# Mutating a nanobody against Roseburia YqeC

The target was the selenium-dependent hydroxylase accessory protein YqeC from Roseburia.

Target sequence: MSYIISYVGAGGKTSSIYQDAAAFVNEGKKVMITTTTHMYVPKDRVFIDGREKSCEKLREEVAGILKKNGICVCGTILSDNKKTEIYAVGKCAGNDAVEEQQKMEPEKFKTLSVKQLTAVCKEADVVLIEADGAAHKAAKAPEAWEPAVYAQSNKVVIVMGLHAVGGSVDEVCHRPECVKEALDCDGAHLLTRTDLDVLMAVYEKKIGQQFPGMETERRYFIKSS

Starting nanobody, numbered sequentially along the chain: DVQLVESGGGLVQAGGSLRLSCAASGFTSSGLEMYWGRQAPGKGREWVSGIRLKSGIQAYASSVKGRFTISRDNAKNTLYLQMNNLKPEDTALYYCARHEKEGGGLAEYWGQGTQVTVSS

Co-folded model of the target and the binder:
């Protein structure tokens, strides 16, 4: 039976996932990382693409990589995410040709299907899921449809970046209108330490309403120097 | 010449209660928030509980929720922390802090702290 953790909130979710993954691997656990929203394809970890794969084929591939490496990232590649742009950076050899430089875009992936996710979760000891979008902001309040917690989660970790303190709502928050409502403030309001805990409580209330009895943990992320 | 002065610390048996006070003086604005933090021996600073000064909204760390109560007496410009059902792990230097808006940024002030020691 896998232990499933969903990560929601804002600044530091992906970093927290990889930090926790490393700790579980050091304990000898087989760890799978995935998303119910979007993540970037990692450069330094094995990624397993679920596109056009049966649940059985995907499950077997995940099991094999977990046995070999102890860790994998799994999801559905966004085929439309290839972004090749051409722009001039200099001249070539005195002819009319313009030197072209291909712009590199990070690849993204999205959720597996429900059937695929169910099948592959069984192969891991621990599953870590990025379950909320943050648009690279440090703090957040959820919209009506957020967060996208995986229903089979054993625990939800709610992440806020401590560097949000002292920033204005409009600058450092995702969903600034939701934050303004939760804090009864305007966009110029400077976030305080207490404000982060109010936003944590908004997430806890919403998760508790959707999943009564769900274990939650507050995580205040500190960027490493 | 702003000042935050904590008092009310001491030695108490596990299960006991203490009430901390923080007298604020010299502040010319209403402020953004005040909060209690603590630092146990060999550990980093831990935020314990805070209150927004304009709205009165309160928040608590999970480790103290249900046992500690923050309150404020606006007439006395004093912040309180009622600590009930104290445990040995609550042993720490407790300090009061205040956030002010200064210029375009956030300024933080804190006091020297008051020691709380919980014996088993």
């Amino acid at each position: 039976m896998s232990y499933i953790i969903s990560y929601v909130g804002a600044g530091g979710k992906t970093s927290s996932i990889y930090q926790d993954a490393a700790a579980f691997v050091n304990e000898g656990k087989k760890v799978m990382i995935t998303t119910t929203t979007h993540m970037y394809v990692p450069k330094d970890r094995v990624f397993i693409d679920g596109r056009e794969k049966s649940c059985e084929k995907l499950r077997e591939e995940v099991a094999g990589i977990l046995k070999k490496n102890g860790i994998c990232v799994c999801g559905t590649i966004l085929s439309d995410n290839k972004k090749t742009e051409i722009y001039a950076v200099g001249k070539c050899a005195g002819n009319d040709a313009v030197e072209e430089q291909q712009k590199m875009e990070p690849e993204k992936f999205k959720t597996l299907s429900v059937k695929q996710l169910t099948a592959v979760c069984k192969e891991a000891d621990v599953v870590l899921i990025e379950a909320d979008g943050a648009a690279h902001k440090a703090a957040k309040a959820p919209e009506a449809w957020e967060p996208a917690v995986y229903a089979q989660s054993n625990k939800v970790v709610i992440v806020m970046g401590l560097h949000a303190v002292g920033g204005s709502v409009d600058e450092v928050c995702h969903r600034p209108e939701c934050v303004k409502e939760a804090l009864d403030c305007d966009g110029a309001h400077l976030l305080t330490r207490t404000d982060l805990d109010v936003l944590m409580a908004v997430y806890e209330k919403k998760i508790g309403q959707q999943f009564p009895g769900m274990e939650t943990e507050r995580r205040y992320f500190i960027k490493s120097s | 010449d702003v000042q935050l002065v904590e008092s009310g610390g001491g030695l108490v048996q596990a299960g006991g209660s203490l009430r901390l006070s923080c007298a604020a003086s010299g502040f010319t604005s209403s402020g953004l928030e005040m909060y209690w933090g603590r630092q146990a021996p060999g550990k980093g600073r831990e935020w314990v509980s805070g209150i927004r000064l304009k709205s009165g909204i309160q928040a608590y760390a999970s480790s103290v929720k249900g046992r500690f109560t923050i309150s404020r007496d606006n007439a006395k410009n004093t912040l309180y922390l009622q600590m009930n059902n104290l445990k040995p792990e609550d042993t720490a230097l407790y300090y009061c802090a205040r956030h002010e808006k200064e210029g375009g940024g956030l300024a933080e002030y804190w006091g020297q702290g008051t020691q709380v020691t919980v014996s088993s």

Binding was never measured, and every structure and outcome here is a computed prediction.

## Trial 1: E33→T

The CDR1 mutation E33→T was predicted to improve binding greatly. The binder's glutamate had hydrogen-bonded to target T192 and T194 and to the backbone of R193 and T194. Threonine still lay against both target threonines but bonded only to T192.

Elsewhere, binder W47 and R52 gained hydrogen bonds to target T194 and H189, respectively, and binder K65 no longer sat near the like charge of target R218. The shorter side chain may have let its neighbors settle better. This variant became the template, the running best on which further mutations were made.

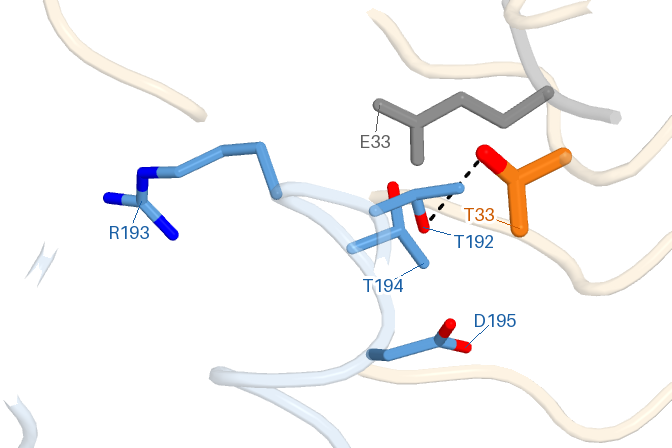
E33→T, with the old side chain in gray, the new one in orange, and target T192, R193, T194 and D195 in blue. Each close-up shows one of several predicted models, with close polar atoms joined by dashes; the text counts only contacts that most of the models share.

## Trial 2: G104→A and G105→F

Together, G104→A and G105→F in CDR3 were predicted to destabilize the complex severely. Both glycines had only grazed target L190, yet the variant could not be placed reliably. The loop may need glycine's flexibility or small size at one of these positions. The template was unchanged.

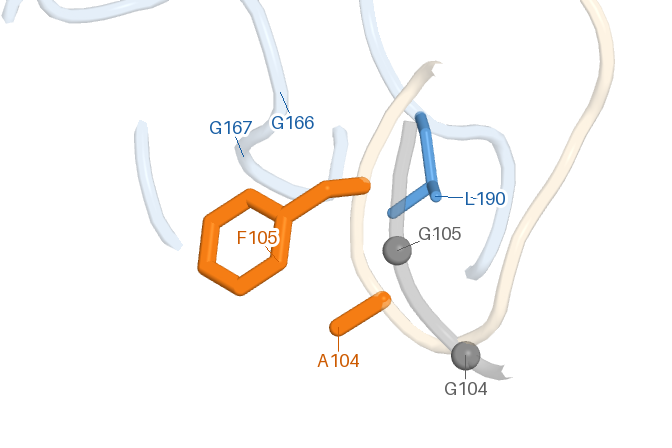
G104→A and G105→F, overlaid on the template's pose near target G166, G167 and L190.

## Trial 3: G50→S and R52→Q

In CDR2, G50→S with R52→Q was predicted to impair binding badly, and the pair was dropped. Binder R52 had formed a salt bridge with target D195 and hydrogen bonds to H189 and the L183 backbone, while binder G50 scarcely reached target T194. No dependable pose emerged. Neutral glutamine cannot form a salt bridge, a plausible cause, although the serine may have contributed.

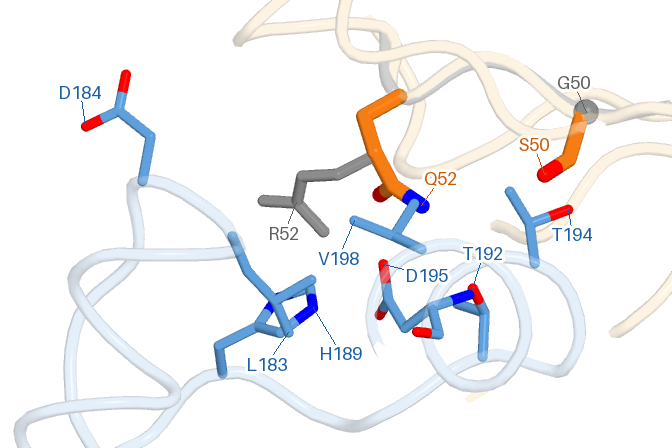
G50→S and R52→Q on the template's pose, with target L183, H189, T194 and D195.

## Trial 4: Y35→I, A59→V and L106→I

Combining Y35→I, A59→V and L106→I was predicted to destabilize the complex strongly. In the template, binder A59 rested on target D197 and V198, binder L106 on G166 and T192, and binder Y35 just brushed T194. All the replacements branch close to the backbone and may have fitted awkwardly, but the variant's placement was too uncertain to tell. None was kept.

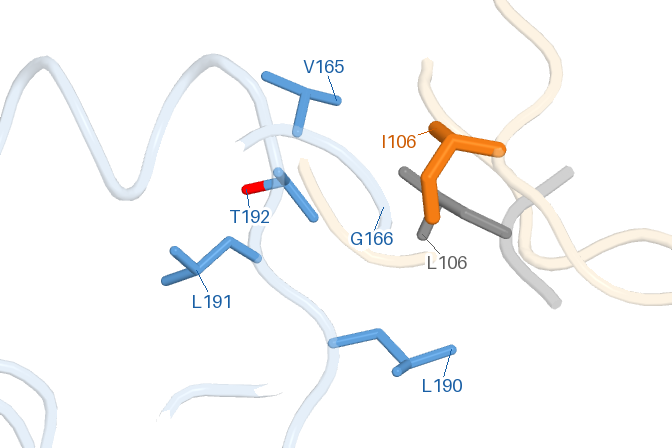
L106→I beside target V165, G166, L190, L191 and T192.

## Trial 5: T33→S and M34→I

The CDR1 pair T33→S and M34→I was predicted to improve binding, and both entered the template. Serine preserved the hydrogen bond to target T192 while giving up packing against T194. Binder residue 34 remained at the fringe of the interface. Farther away, binder S62 gained a hydrogen bond to target R218, and binder S55 lost contact with target D184. Neither mutation can be credited alone.

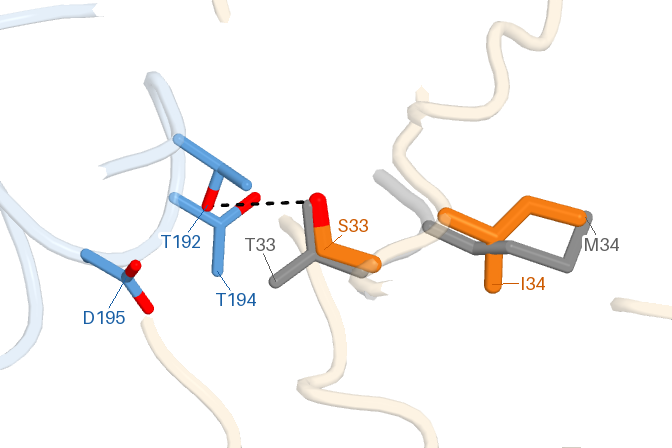
T33→S and M34→I with target T192, T194 and D195.

## Trial 6: G103→R

G103→R was predicted to leave binding essentially unchanged. Neither glycine nor arginine made a lasting contact with the target from this CDR3 position, which probably explains why the added bulk and charge mattered so little. The template retained G103.

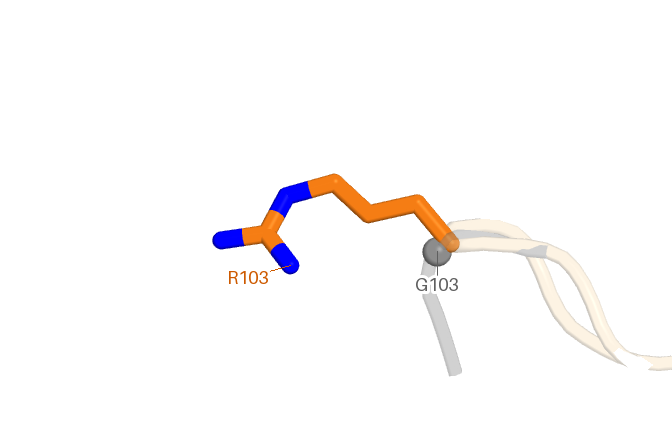
G103→R, with no target residue near enough to be drawn.

## Trial 7: S33→T and R52→K

Pairing S33→T with R52→K was predicted to impair binding sharply. Threonine packed against target T192 and T194 but lacked serine's hydrogen bond to T192. Lysine held the salt bridge to target D195 and the contact with L183, while losing arginine's hydrogen bonds to H189 and the L183 backbone. The binder also shifted on the target, making the loss hard to assign. Both mutations were discarded.

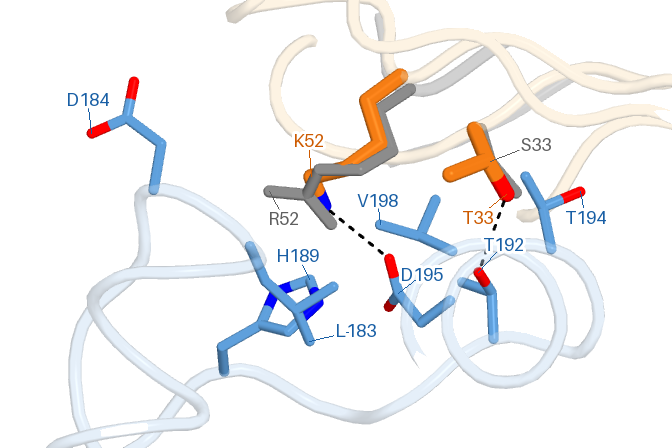
S33→T and R52→K among target L183, H189, T192, T194 and D195.

## Trial 8: S33→E, H99→I and L106→I

S33→E, H99→I and L106→I were jointly predicted to destabilize the complex greatly, so the template stood. Binder S33 had bonded to target T192, while in CDR3, H99 had leaned on target T192 and R193, and L106 on G166. The variant had no trustworthy pose, perhaps because so much changed around T192 at once.

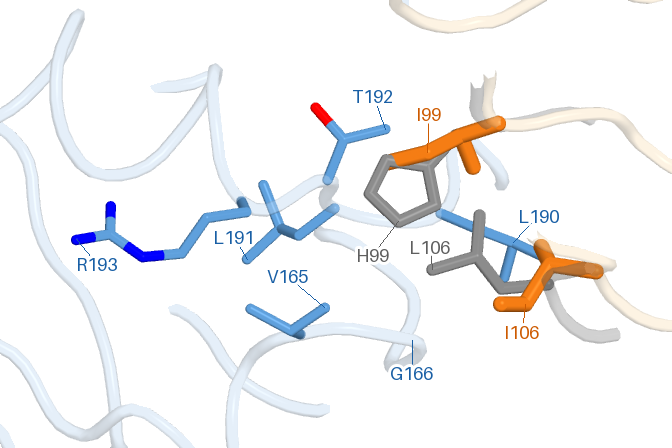
H99→I and L106→I, superimposed on the template's pose near target G166, L190, T192 and R193.

## Trial 9: H99→E, K101→F and G104→V

The CDR3 mutations H99→E, K101→F and G104→V were predicted to impair binding severely and were not retained. They replaced the histidine lying against target T192 and R193, the lysine against L190, and a glycine at the edge of L190. With no reliable placement for the variant, the contacts could not single out a cause.

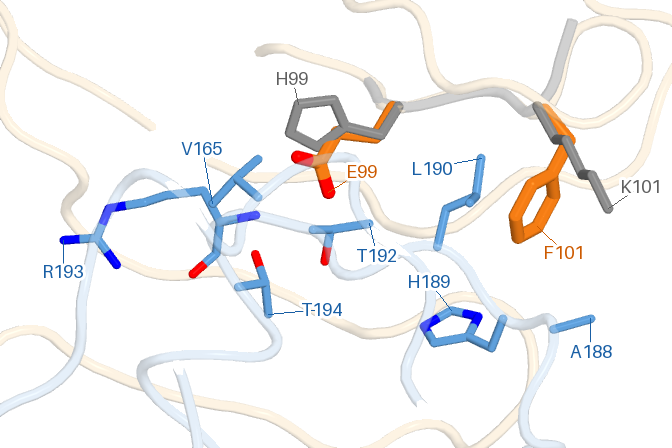
H99→E and K101→F on the template's pose, with target A188, L190, T192 and R193.

## Trial 10: Y35→S, R52→K and G105→K

Y35→S, R52→K and G105→K together were predicted to stabilize the complex, and all were carried forward. As in trial 7, binder K52 kept the salt bridge to target D195 and the packing on L183 without arginine's hydrogen bonds, so those bonds appear dispensable. Binder S55 regained contact with target D184. Binder positions 35 and 105 made only glancing contact before and after, leaving the gain largely unexplained.

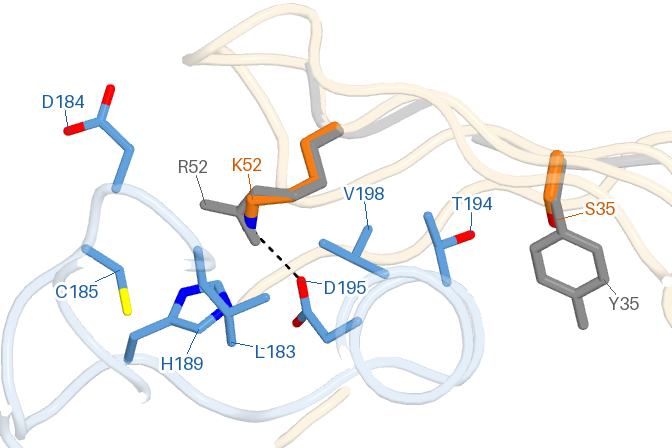
Y35→S and R52→K near target L183, D184, T194 and D195.

## Trial 11: S33→E

On its own, S33→E was predicted to impair binding greatly. Glutamate added a hydrogen bond to target T194, but binder W47 lost its own bond to that residue. Binder L32 came off target T192, and binder K52 traded L183 for new contacts with T192, T194 and D195. Echoing trial 1, the longer, charged side chain seemed to bond at its neighbors' expense. Serine stayed.

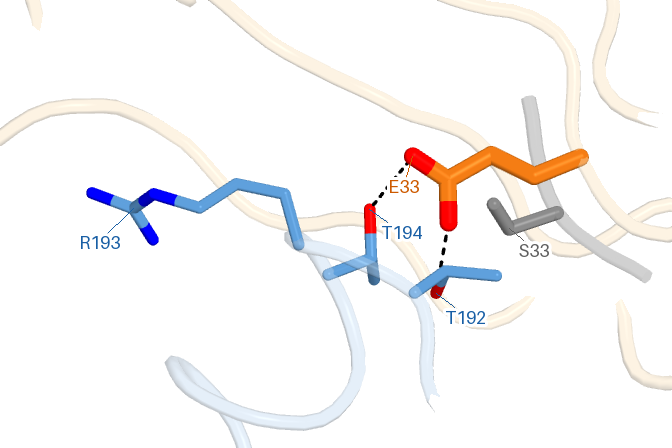
S33→E facing target T192, R193 and T194.

## Trial 12: K52→H and S55→K

The CDR2 combination of K52→H and S55→K was predicted to destabilize the complex markedly and was set aside. Histidine bonded to the backbone of target L183 but lost the D195 salt bridge. Binder K55 formed a new one with target D184, whose backbone also bonded to binder K54. Meanwhile, binder S33 lost its bond to target T192, and binder I57 and A59 came away from L183 and V198, respectively. The gains at D184 apparently could not offset these losses.

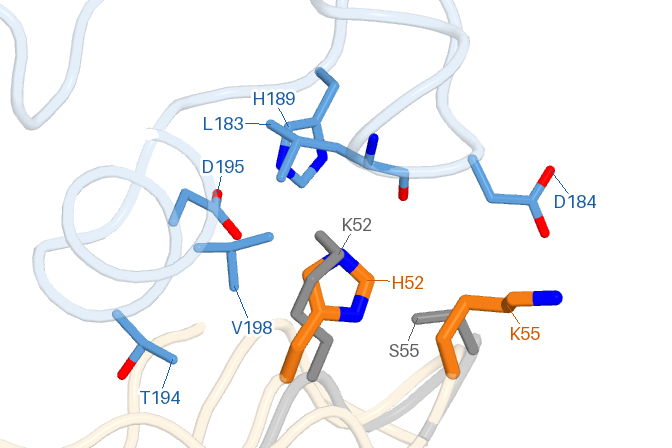
K52→H and S55→K with target L183, D184, D195 and V198.

## Trial 13: S33→E and L106→P

S33→E accompanied by L106→P was predicted to impair binding, and neither was adopted. Proline maintained contact with target G166 and also reached L190. Glutamate again bonded to target T192 and T194, while binder W47 lost its hold on T194 and binder K52 left L183. The resemblance to trial 11 points toward glutamate, although proline was never tested alone.

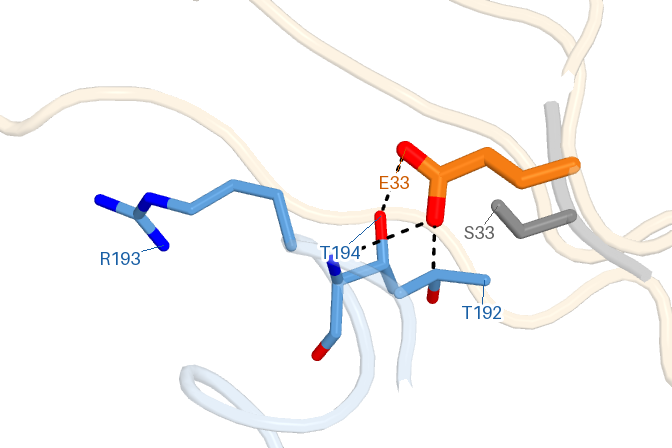
S33→E alongside target T192, R193 and T194.

## Trial 14: I57→K

The single CDR2 mutation I57→K was predicted to destabilize the complex severely. Isoleucine had nestled against the hydrophobic target residues L183 and V198, and the lysine variant could not be positioned with confidence. Burying a charge on that patch was probably too costly. The template kept I57.

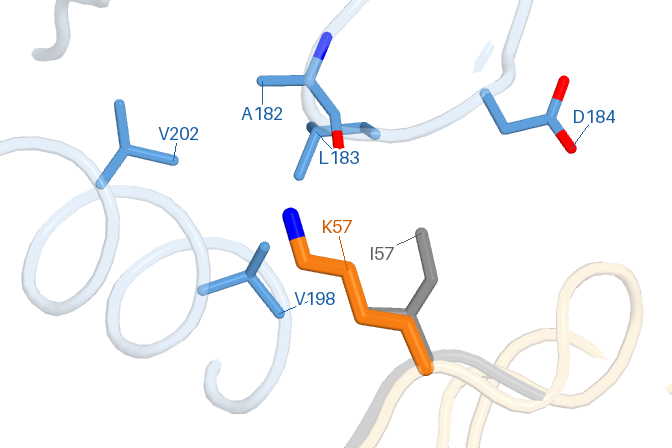
I57→K, overlaid on the template's pose near target A182, L183, D184, V198 and V202.

## The best design in the series

The variant from trial 10 ranked highest and was predicted to bind far better than the starting nanobody. It differed from the start by E33→S, M34→I, Y35→S, R52→K and G105→K.

Final sequence: DVQLVESGGGLVQAGGSLRLSCAASGFTSSGLSISWGRQAPGKGREWVSGIKLKSGIQAYASSVKGRFTISRDNAKNTLYLQMNNLKPEDTALYYCARHEKEGGKLAEYWGQGTQVTVSS

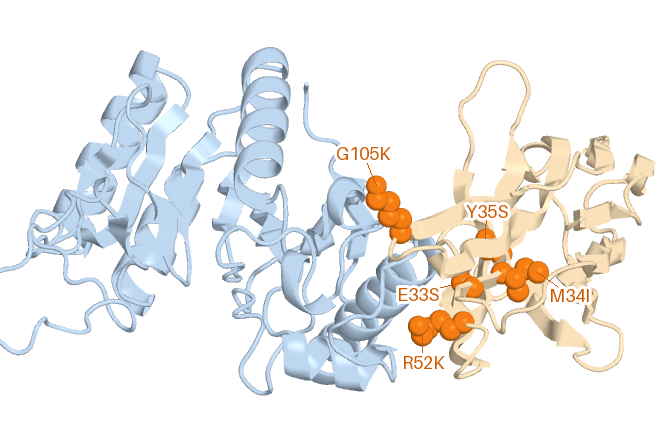
The final complex, with the target in pale blue, the binder in pale orange, and side chains that differ from the start as orange spheres.

## What YqeC wants from a binder

The predictions favor a small hydroxyl side chain at binder position 33, bonded to target T192, with framework W47 bonded to target T194. In CDR2, they favor a positive charge at position 52 to pair with target D195, though lysine's success depended on the accompanying mutations. They also favor a hydrophobic residue at binder position 57 against target L183 and V198.

Around this core, the best design set binder L32 and H99 against target T192, A59 against D197 and V198, K101 against L190, and L106 against G166. Binder S62 and the Y60 backbone hydrogen-bonded to target R218.

The clearest things to avoid are glutamate at binder position 33 and lysine at 57. Variants that removed the positive charge at 52, or replaced binder H99, G104 or L106, also fared poorly, but always carried other mutations, so those warnings are less certain.